The target is a cell wall hydrolase from Rhodobacterales, or possibly one domain of it.

Target sequence: MRVLTSAPTTSLRPKPRGQDRTIPSISYTRKWVASQPAATGGAEWLCLTEALYFEARGESVKGQVAVAEVILNRVDSRKFPNSVCAVVNQGTGKKHRCQFSYTCDGKAEVVNEPAAYRNVGKIARALLDGAPRNLTMGAAYYHNHTVRPSWSRVFTRTASVDGHYFYR

Starting minibinder: SRLKTFKEFPKLYKKLKKRAKKYAKERGIDELTDEELVDYMMKFIVFLEEEPDPEFDKEEYKEMMEFLKKVA

Co-folded model of the target and the binder:
């Protein structure tokens, strides 16, 4: 009895997406991140990796994934730019309008923690490769739970991850 | 509707509407529906509360806080 071969590549489920075989499933642990191959990518991967490094490098893996989801959820929304680089740099060059403060602090950003950079790069790679966004349920806004912004009362809270609340 | 409530705060509404239309035009969107206009203005409120903008004065910030209280 052979299973074989007849299941040829051509067969049954030609998923037209170029990453069907490699759609990752993120586990929110340092062990999983450590097990991932070193990540590389183009400009979008670099922009997402830098954003995670400067915004979230001190968070848990789950926290880093949640922030990455927000960035990508913004990319999918008509109210925000349609690329990662545009989303994370929105408002750069205009005082008091930056969505991510590291883009407007006027300093060259230096990576002082290369291992943390590599780790968030793996998270960025997985989400850009189509990993499900299961943490934030489409959230586009978040705040640290030690503050209570007035705007948060008029948006829908969709998640709580580490010390942050997420909203759509 | 939130648009009706925005119009009760005319200084805030005028500035937010101008920003929303400018932002949309820069992205190639010439007209916003009322729902889209409200969505853009609500987005700007989030970021104005996160980092104060000197183009908005104390009265406009007071209007923003009262608007948020009213629609909460």
């Amino acid at each position: 009895m052979r299973v074989l071969t007849s299941a040829p590549t051509t067969s049954l489920r030609p998923k037209p997406r170029g990453q069907d075989r490699t759609i990752p499933s993120i586990s929110y642990t340092r062990k999983w991140v450590a097990s991932q191959p070193a990540a590389t990518g183009g400009a979008e991967w670099l922009c997402l990796t830098e954003a995670l490094y400067f915004e979230a490098r001190g968070e848990s893996v789950k926290g880093q994934v949640a922030v990455a989801e927000v960035i990508l959820n913004r990319v999918d929304s008509r109210k925000f730019p349609n690329s990662v680089c545009a989303v994370v740099n929105q408002g750069t060059g205009k005082k008091h309008r930056c969505q991510f403060s590291y883009t407007c602090d006027g300093k060259a950003e230096v990576v002082n923690e290369p291992a943390a950079y590599r780790n968030v790069g793996k998270i960025a790679r997985a989400l850009l490769d189509g990993a499900p966004r299961n943490l934030t349920m489409g959230a586009a806004y978040y705040h640290n739970h030690t503050v209570r912004p007035s705007w948060s009362r008029v948006f829908t809270r969709t998640a709580s991850v580490d010390g942050h609340y997420f909203y759509r | 509707s939130r648009l009706k409530t925005f119009k009760e705060f005319p200084k805030l509404y005028k500035k937010l509407k101008k920003r929303a239309k400018k932002y949309a035009k820069e992205r190639g969107i010439d007209e916003l529906t009322d729902e889209e206009l409200v969505d853009y203005m609500m987005k700007f409120i989030v970021f104005l509360e996160e980092e104060p903008d000197p183009e908005f004065d104390k009265e406009e910030y007071k209007e923003m806080m009262e608007f948020l209280k009213k629609v909460a």

Every structure and binding effect described here is a computational prediction, not a measurement.

Trial 1 takes the starting design as the template and makes p.Tyr23Ala, p.Ile29Glu, p.Asp39Arg and p.Val46Ala, which together are predicted to impair binding severely. In the template, the binder's Tyr23 hydrogen-bonds to the target's Gln90 and Lys79 backbone, while its Val46 sits against target Tyr141, Trp151 and Phe155. The variant docks differently, with the new Glu29 and Arg39 forming salt bridges to target Arg125 and Glu50. Trimming two interface residues to alanine may remove what holds the original pose.

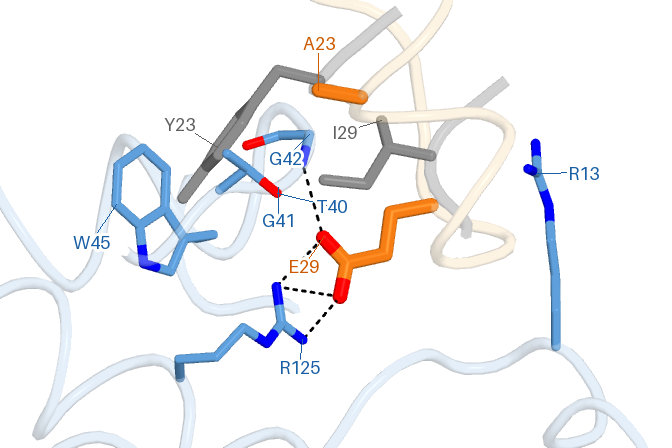
p.Tyr23Ala and p.Ile29Glu near target Thr40, Gly41, Gly42 and Arg125, with the old binder laid onto the new pose, old side chains gray, new ones orange and target residues blue. Only one of the repeated predictions is pictured each time, with dashes for its possible hydrogen bonds; only those that persist from model to model count as bonds in the text.

Trial 2 combines p.Arg19Asp, p.Tyr23Asn, p.Glu36Tyr and p.Lys43Phe, and the predicted effect is strongly negative. On paper, Asp19 relieves a like-charge encounter with the target's Arg97. But the binder also gives up the Tyr23 ring and Lys43, both of which hydrogen-bond to the backbone of target Lys79. No reliable complex emerges, so the mutations cannot be judged individually.

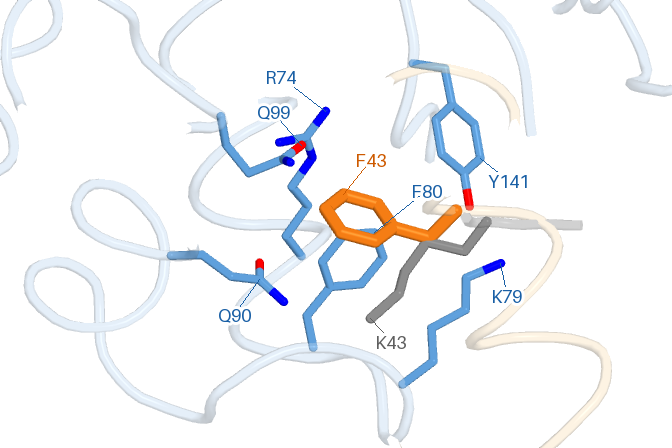
p.Lys43Phe with target Lys79, Phe80 and Tyr141.

Trial 3 brings p.Arg27Trp, p.Val46Leu, p.Phe47Trp and p.Pro52Asn. These are predicted to impair binding greatly, and the binder's placement becomes uncertain. Its Arg27 normally hydrogen-bonds to the backbone of target Arg78 and Phe80, which tryptophan is poorly equipped to copy. Binder positions 46 and 47 already meet the target's aromatic rings, so enlarging both may also crowd the interface.

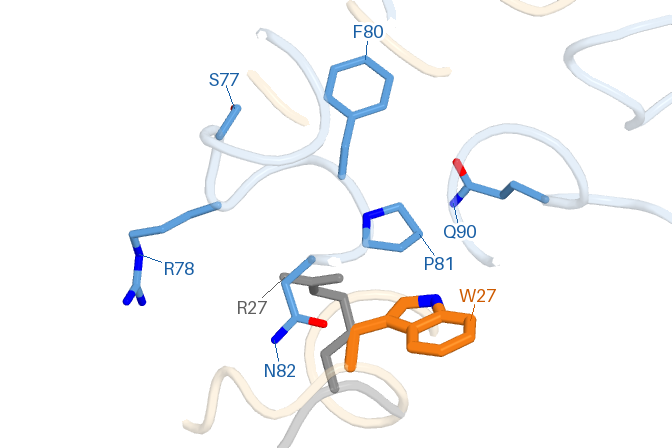
p.Arg27Trp with target Arg78, Phe80 and Pro81.

For trial 4, with p.Arg19Ile, p.Met42Val, p.Glu49Met and p.Asp53Trp, the predicted effect is very negative. The binder's Glu49 hydrogen-bonds to the backbone of target Ser150 and Trp151, and its Asp53 pairs with target Arg97. Both carboxylates are removed, and valine shortens the side chain that reaches target Val154 and Phe155. Any of these losses could explain why the variant finds no dependable pose.

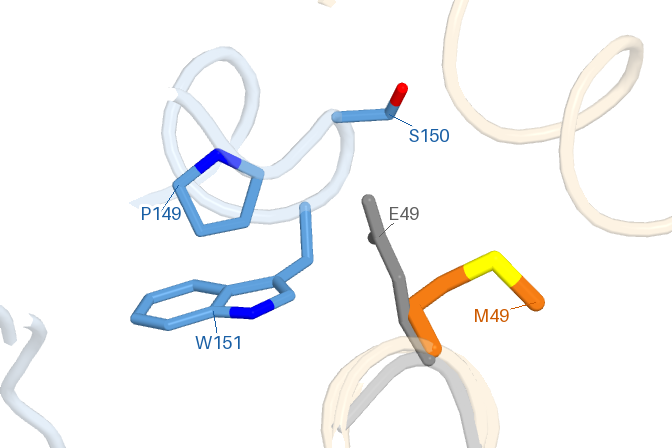
p.Glu49Met with target Pro149, Ser150 and Trp151.

Trial 5 is the single mutation p.Glu51Arg, which is predicted to improve binding. Glu51, in the loop after the binder's third helix, both packs against and hydrogen-bonds to the target's His96. Arginine keeps the packing without the bond, while the binder's nearby Asp53 now hydrogen-bonds to that histidine. The contacts do not fully explain the gain, though a positive charge might ease repulsion within this acidic binder loop. The variant becomes the template.

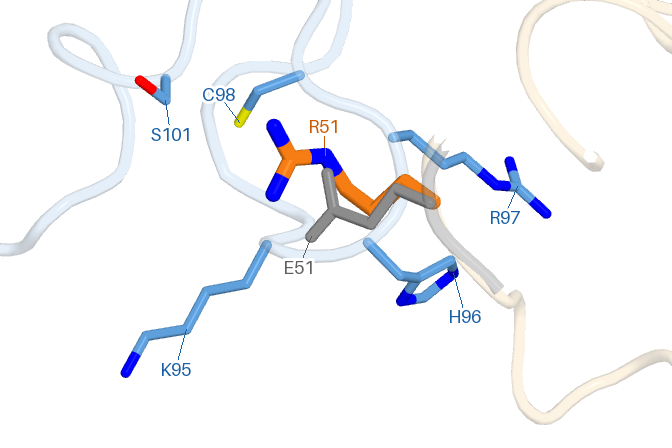
p.Glu51Arg with target His96, Arg97 and Cys98.

In trial 6, p.Arg2Ile, p.Tyr40Lys, p.Val46Tyr and p.Asp53Lys are predicted to impair binding heavily. Lysines replace the binder's Tyr40, which lies against target Lys79, and Asp53, which forms a salt bridge with target Arg97. Both put positive charge beside positive charge, and tyrosine adds considerable bulk at position 46. Repulsion and crowding are plausible causes, but there is no trustworthy pose in which to check them.

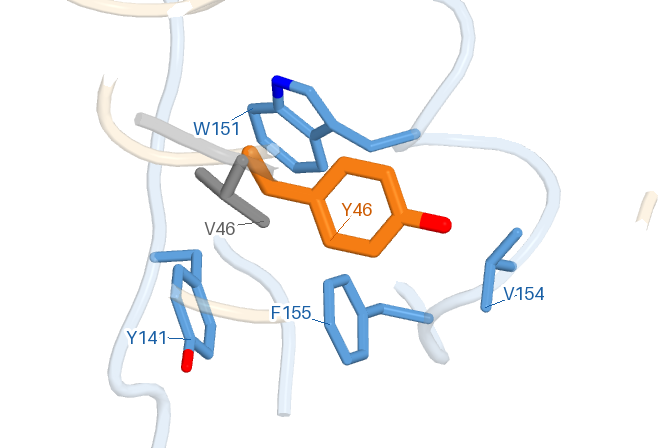
p.Val46Tyr with target Tyr141, Trp151 and Phe155.

Trial 7 makes p.Tyr23Ser, p.Asp39Glu, p.Glu55Ile and p.Ala72Ser, with a large negative predicted effect. Serine keeps a hydroxyl at binder position 23 but probably cannot reach target Lys79 and Gln90 as tyrosine does. Isoleucine cannot maintain the salt bridge from binder Glu55 to target Arg97. The other two mutations are chemically milder, though the variant's uncertain docking leaves them unassessed.

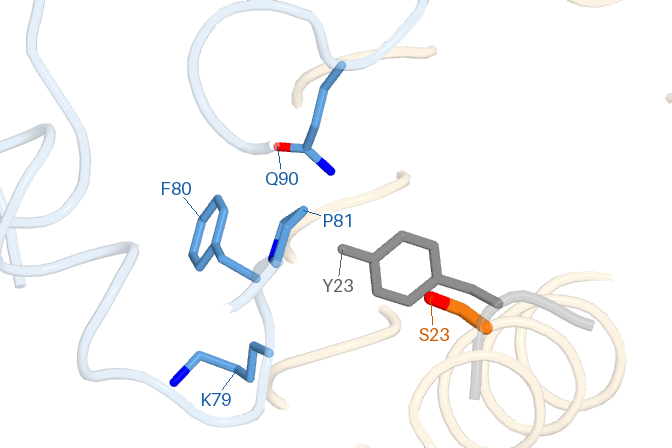
p.Tyr23Ser with target Lys79, Pro81 and Gln90.

Trial 8 joins p.Asp39Glu, p.Glu49Ala, p.Pro54Ile and p.Leu68Val. The set is predicted to impair binding drastically and yields no convincing complex. The binder's Glu49 and Leu68 both cover target Ser150 and Trp151, so shortening them together probably weakens that patch from two directions. The proline resting on target His96 is replaced as well.

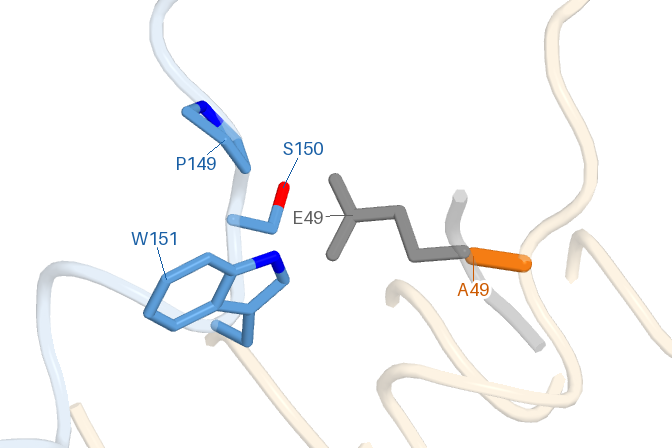
p.Glu49Ala with target Pro149, Ser150 and Trp151.

Trial 9 tests p.Phe47Asn alone, and the predicted effect is negative. The binder's Phe47 packs against target Arg74, Phe80, Gln99 and Tyr141, whereas asparagine offers only a hydrogen bond to Gln99. Elsewhere, binder Arg51 gains a bond to the target's Cys98 backbone, and binder Lys43 loses its bond to the Lys79 backbone. With these neighbors, a polar amide seems an inadequate trade for the ring's packing.

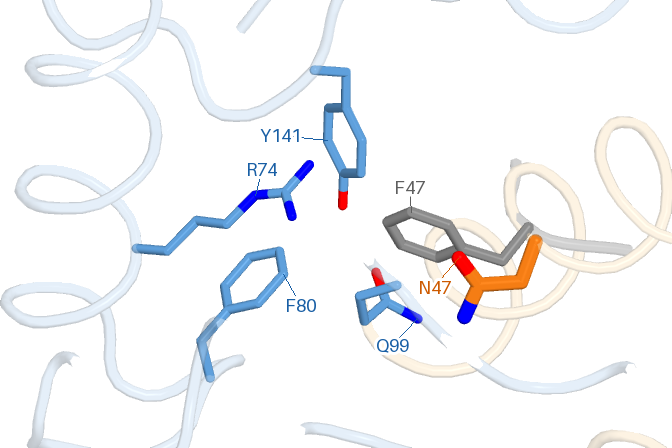
p.Phe47Asn with target Arg74, Phe80, Gln99 and Tyr141.

The lone mutation in trial 10 is p.Val46Phe, predicted to impair binding sharply. The binder's valine nestles against target Tyr141, Trp151 and Phe155, and with phenylalanine there the binder can no longer be placed reliably. An aromatic residue may look like a natural partner for three rings, but the likely problem is space: this site seems to need a close fit as well as hydrophobicity.

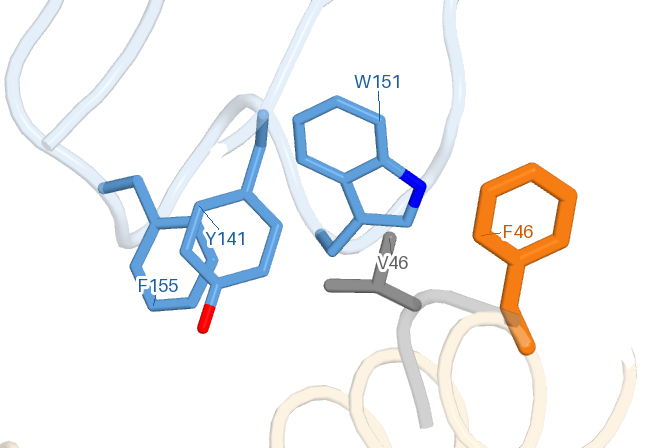
p.Val46Phe with target Tyr141, Trp151 and Phe155.

Trial 11 consists of p.Arg27Ser, p.Tyr40Phe, p.Glu49Asp and p.Leu68Gly. The predicted effect is strongly negative, with no settled pose. Binder Arg27 and Tyr40 lose the groups that probably make their hydrogen bonds to the backbone of target Phe80 and Arg78. Aspartate keeps the charge at position 49 with less reach, while glycine removes Leu68's packing on the target and may loosen the binder's last helix.

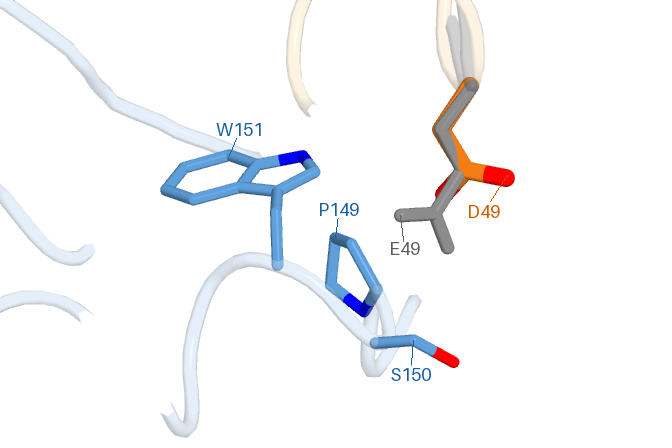
p.Glu49Asp with target Pro149, Ser150 and Trp151.

Trial 12 applies p.Tyr23Arg, p.Arg27Lys, p.Val46Thr and p.Arg51Glu, which are predicted to impair binding by a wide margin. The last undoes trial 5. Among the others, arginine brings a positive charge close to target Lys79, lysine offers fewer hydrogen-bond donors to the target's backbone at Phe80, and threonine puts a hydroxyl against the aromatic patch. The docking is too uncertain to say which matters most.

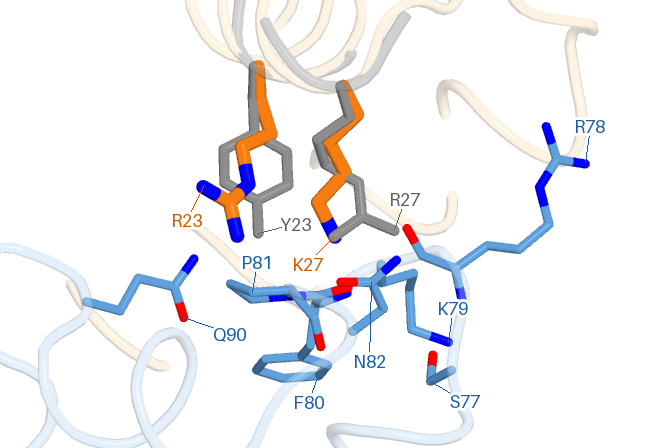
p.Tyr23Arg and p.Arg27Lys with target Arg78, Lys79, Phe80 and Gln90.

Trial 13 makes p.Lys22Glu, p.Glu36Lys, p.Lys43Ile and p.Phe47Ala, and the predicted effect is positive. Binder position 22, previously without a stable contact, now forms a salt bridge with target Arg97, while position 36 gives up one with target Arg78. Ile43 still packs against target Lys79 and Phe80, but lacks the lysine's backbone hydrogen bond and its contact with Tyr141. Ala47 only grazes target Gln99.

The surrounding contacts shift too. Binder Asp39 gains a salt bridge to target Lys79, Arg27 bonds to that residue's backbone, and Arg19 packs against target Arg97. Meanwhile, binder Tyr23, Tyr40 and Leu68 lose interactions with target Lys79, Arg78 and Val154, respectively. Better charge matching may outweigh the lost packing, but no mutation can be credited alone. Despite trial 9, the Phe47 ring is evidently dispensable in this setting. All four mutations enter the template.

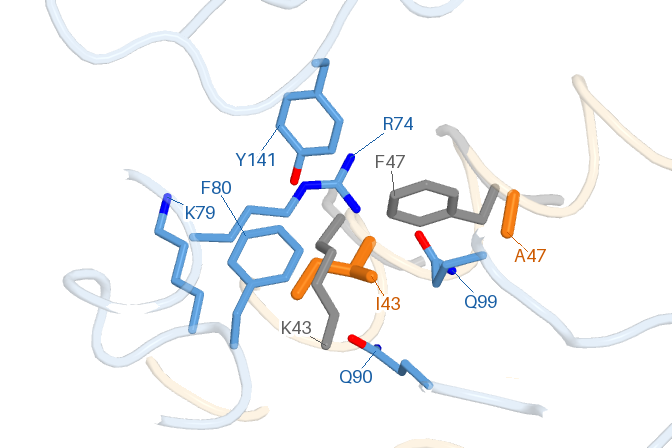
p.Lys43Ile and p.Phe47Ala with target Lys79, Phe80, Gln99 and Tyr141.

In trial 14, p.Glu49Leu by itself is predicted to impair binding severely, leaving no credible pose. The binder's glutamate packs along target Pro149, Ser150 and Trp151 and hydrogen-bonds to the backbone of the last two. These begin a helix, where exposed backbone NH groups suit a carboxylate. Leucine can pack but its side chain cannot accept hydrogen bonds, which suggests that this polar contact anchors the binder.

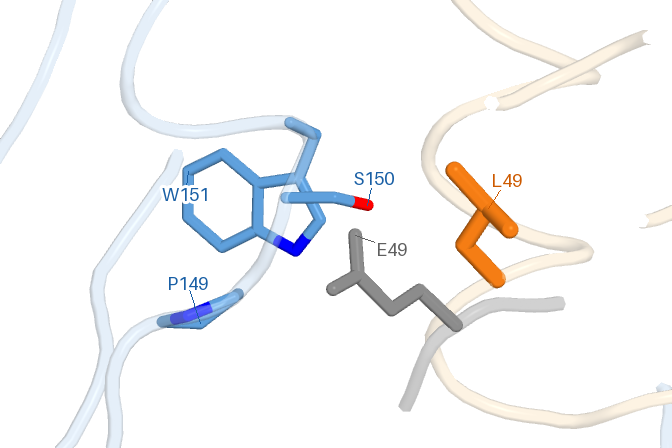
p.Glu49Leu with target Pro149, Ser150 and Trp151.

Trial 15 changes only p.Val46Glu, with a very negative predicted effect. A longer, charged side chain replaces the valine against target Tyr141, Trp151 and Phe155, and the docking becomes unreliable. Burying a carboxylate among those rings is probably costly. Taken with trial 10, this points to a position that needs to be both compact and nonpolar.

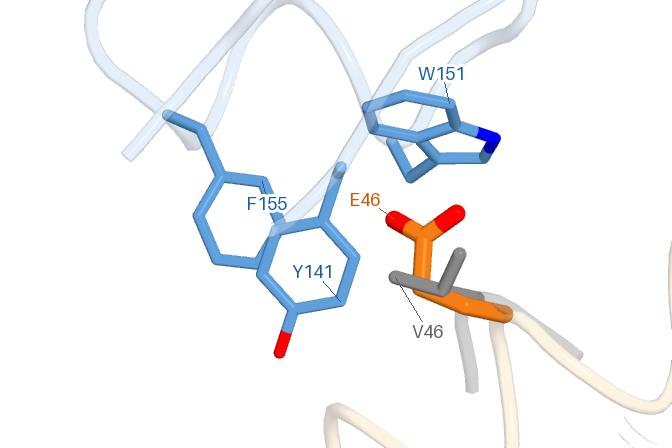
p.Val46Glu with target Tyr141, Trp151 and Phe155.

Trial 16 introduces p.Met65Arg, which is predicted to impair binding greatly. Met65, in the binder's last helix, packs against target Ser150, while arginine makes no lasting contact with the target. That loss seems small for so large an effect. The methionine may also support the binder's own helix packing, though the interface contacts cannot show this.

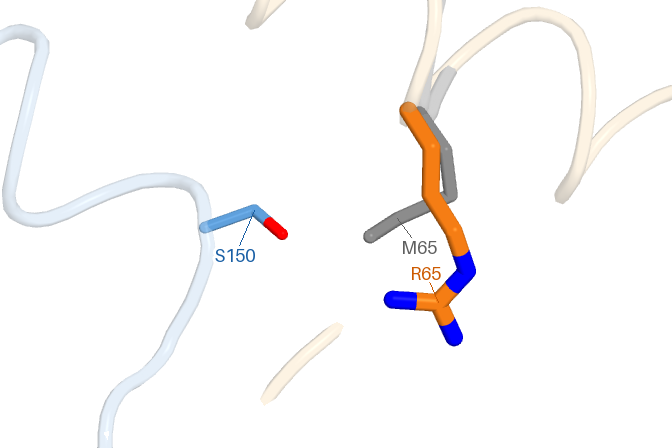
p.Met65Arg with target Ser150.

For trial 17, p.Glu22Trp, p.Glu49Thr, p.Glu50Val and p.Ala72Tyr, the predicted effect is large and negative. Three binder glutamates go at once: Glu22 with its salt bridge to target Arg97, Glu49 with its backbone bonds, and Glu50 with its hydrogen bond to target Trp151. Tyrosine also adds bulk beside target Arg153. No clear pose remains, and trial 14 suggests that losing Glu49 could be enough.

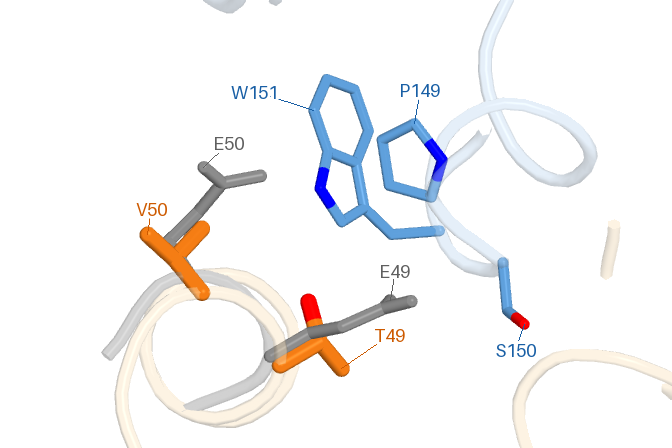
p.Glu49Thr and p.Glu50Val with target Pro149, Ser150 and Trp151.

Trial 18 groups p.Arg19Gln, p.Tyr23Asp, p.Glu49Lys and p.Arg51Phe, and they are predicted to impair binding heavily. Lysine puts a hydrogen-bond donor at binder position 49, where the target's backbone appears to want an acceptor. Phenylalanine cannot reproduce the bond Arg51 makes in this template to the target's Cys98 backbone, and the Tyr23 ring no longer covers target Pro81 and Gln90. With no dependable complex, their shares in the loss are unknown.

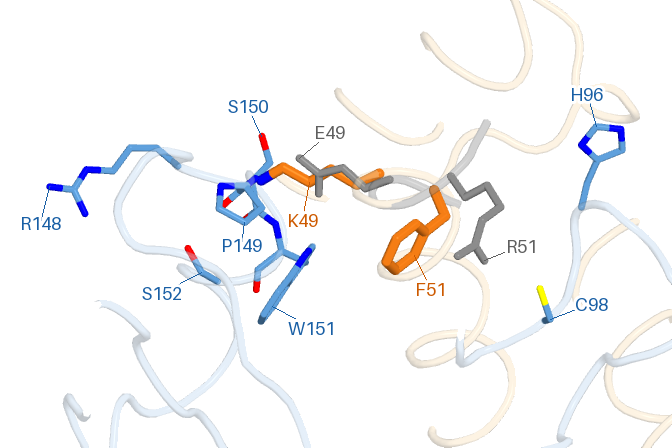
p.Arg51Phe and p.Glu49Lys with target His96, Cys98, Ser150 and Trp151.

Trial 19 makes p.Arg2Asn, and the predicted effect is negative. In the template, the binder's Arg2 only brushes target Val154, and asparagine has no persistent contact at all. Binder Met65 also loses its packing against target Ser150, so the effect may be indirect, through a small shift in the binder's helices.

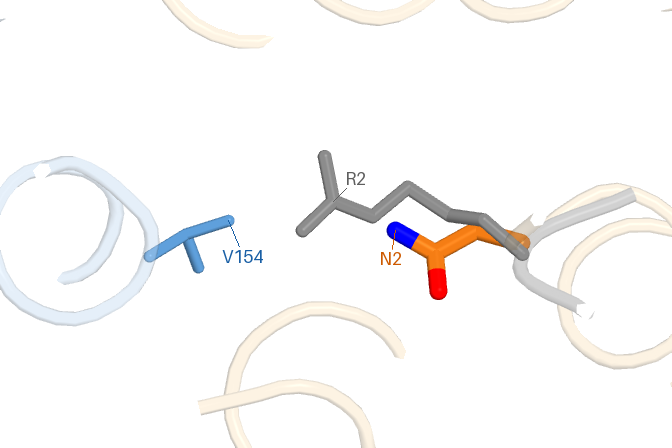
p.Arg2Asn with target Val154.

The best design overall is the template from trial 13, carrying p.Lys22Glu, p.Glu36Lys, p.Lys43Ile, p.Phe47Ala and p.Glu51Arg. It is predicted to bind far better than the starting design, and its interface is modelled with confidence.

Final sequence: SRLKTFKEFPKLYKKLKKRAKEYAKERGIDELTDEKLVDYMMIFIVALEERPDPEFDKEEYKEMMEFLKKVA

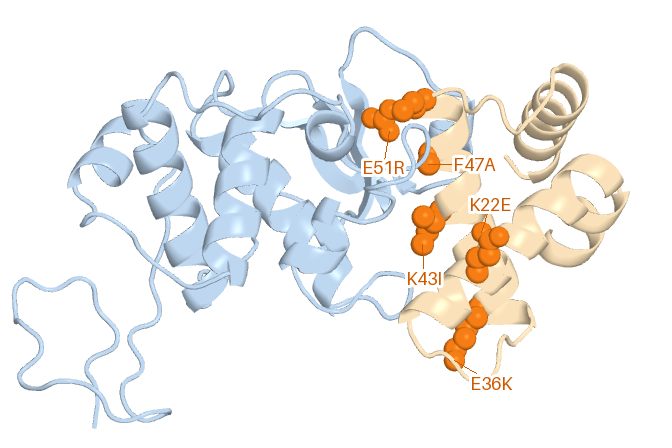
The whole final complex, with the target pale blue, the binder pale orange and the side chains that differ from the start as orange spheres.

For this target, the predictions most clearly favor two residues in the binder's third helix: a compact, nonpolar valine at 46 against target Tyr141, Trp151 and Phe155, and a glutamate at 49 to accept hydrogen bonds from the backbone of target Ser150 and Trp151. Around them, the binder's nonpolar Met42, Met65, Leu68 and Val71 cover the target surface formed by Ser150, Trp151, Val154 and Phe155.

At the target's loop from Arg78 to Pro81, the favored design uses Tyr23 and Arg27 for backbone hydrogen bonds, Tyr40 and Ile43 for packing, and Asp39 to pair with target Lys79. It meets target Arg97 with the acidic Glu22 and Glu55. These positions are only changed in groups, so their individual importance is less certain. On single-mutation evidence, the predictions prefer arginine to glutamate at binder position 51 and to asparagine at position 2.

The predictions argue against a bulky ring or a negative charge at binder position 46, losing the carboxylate at 49, and arginine at 65. At 47, asparagine alone is unfavorable, while alanine is accepted alongside the other mutations of trial 13.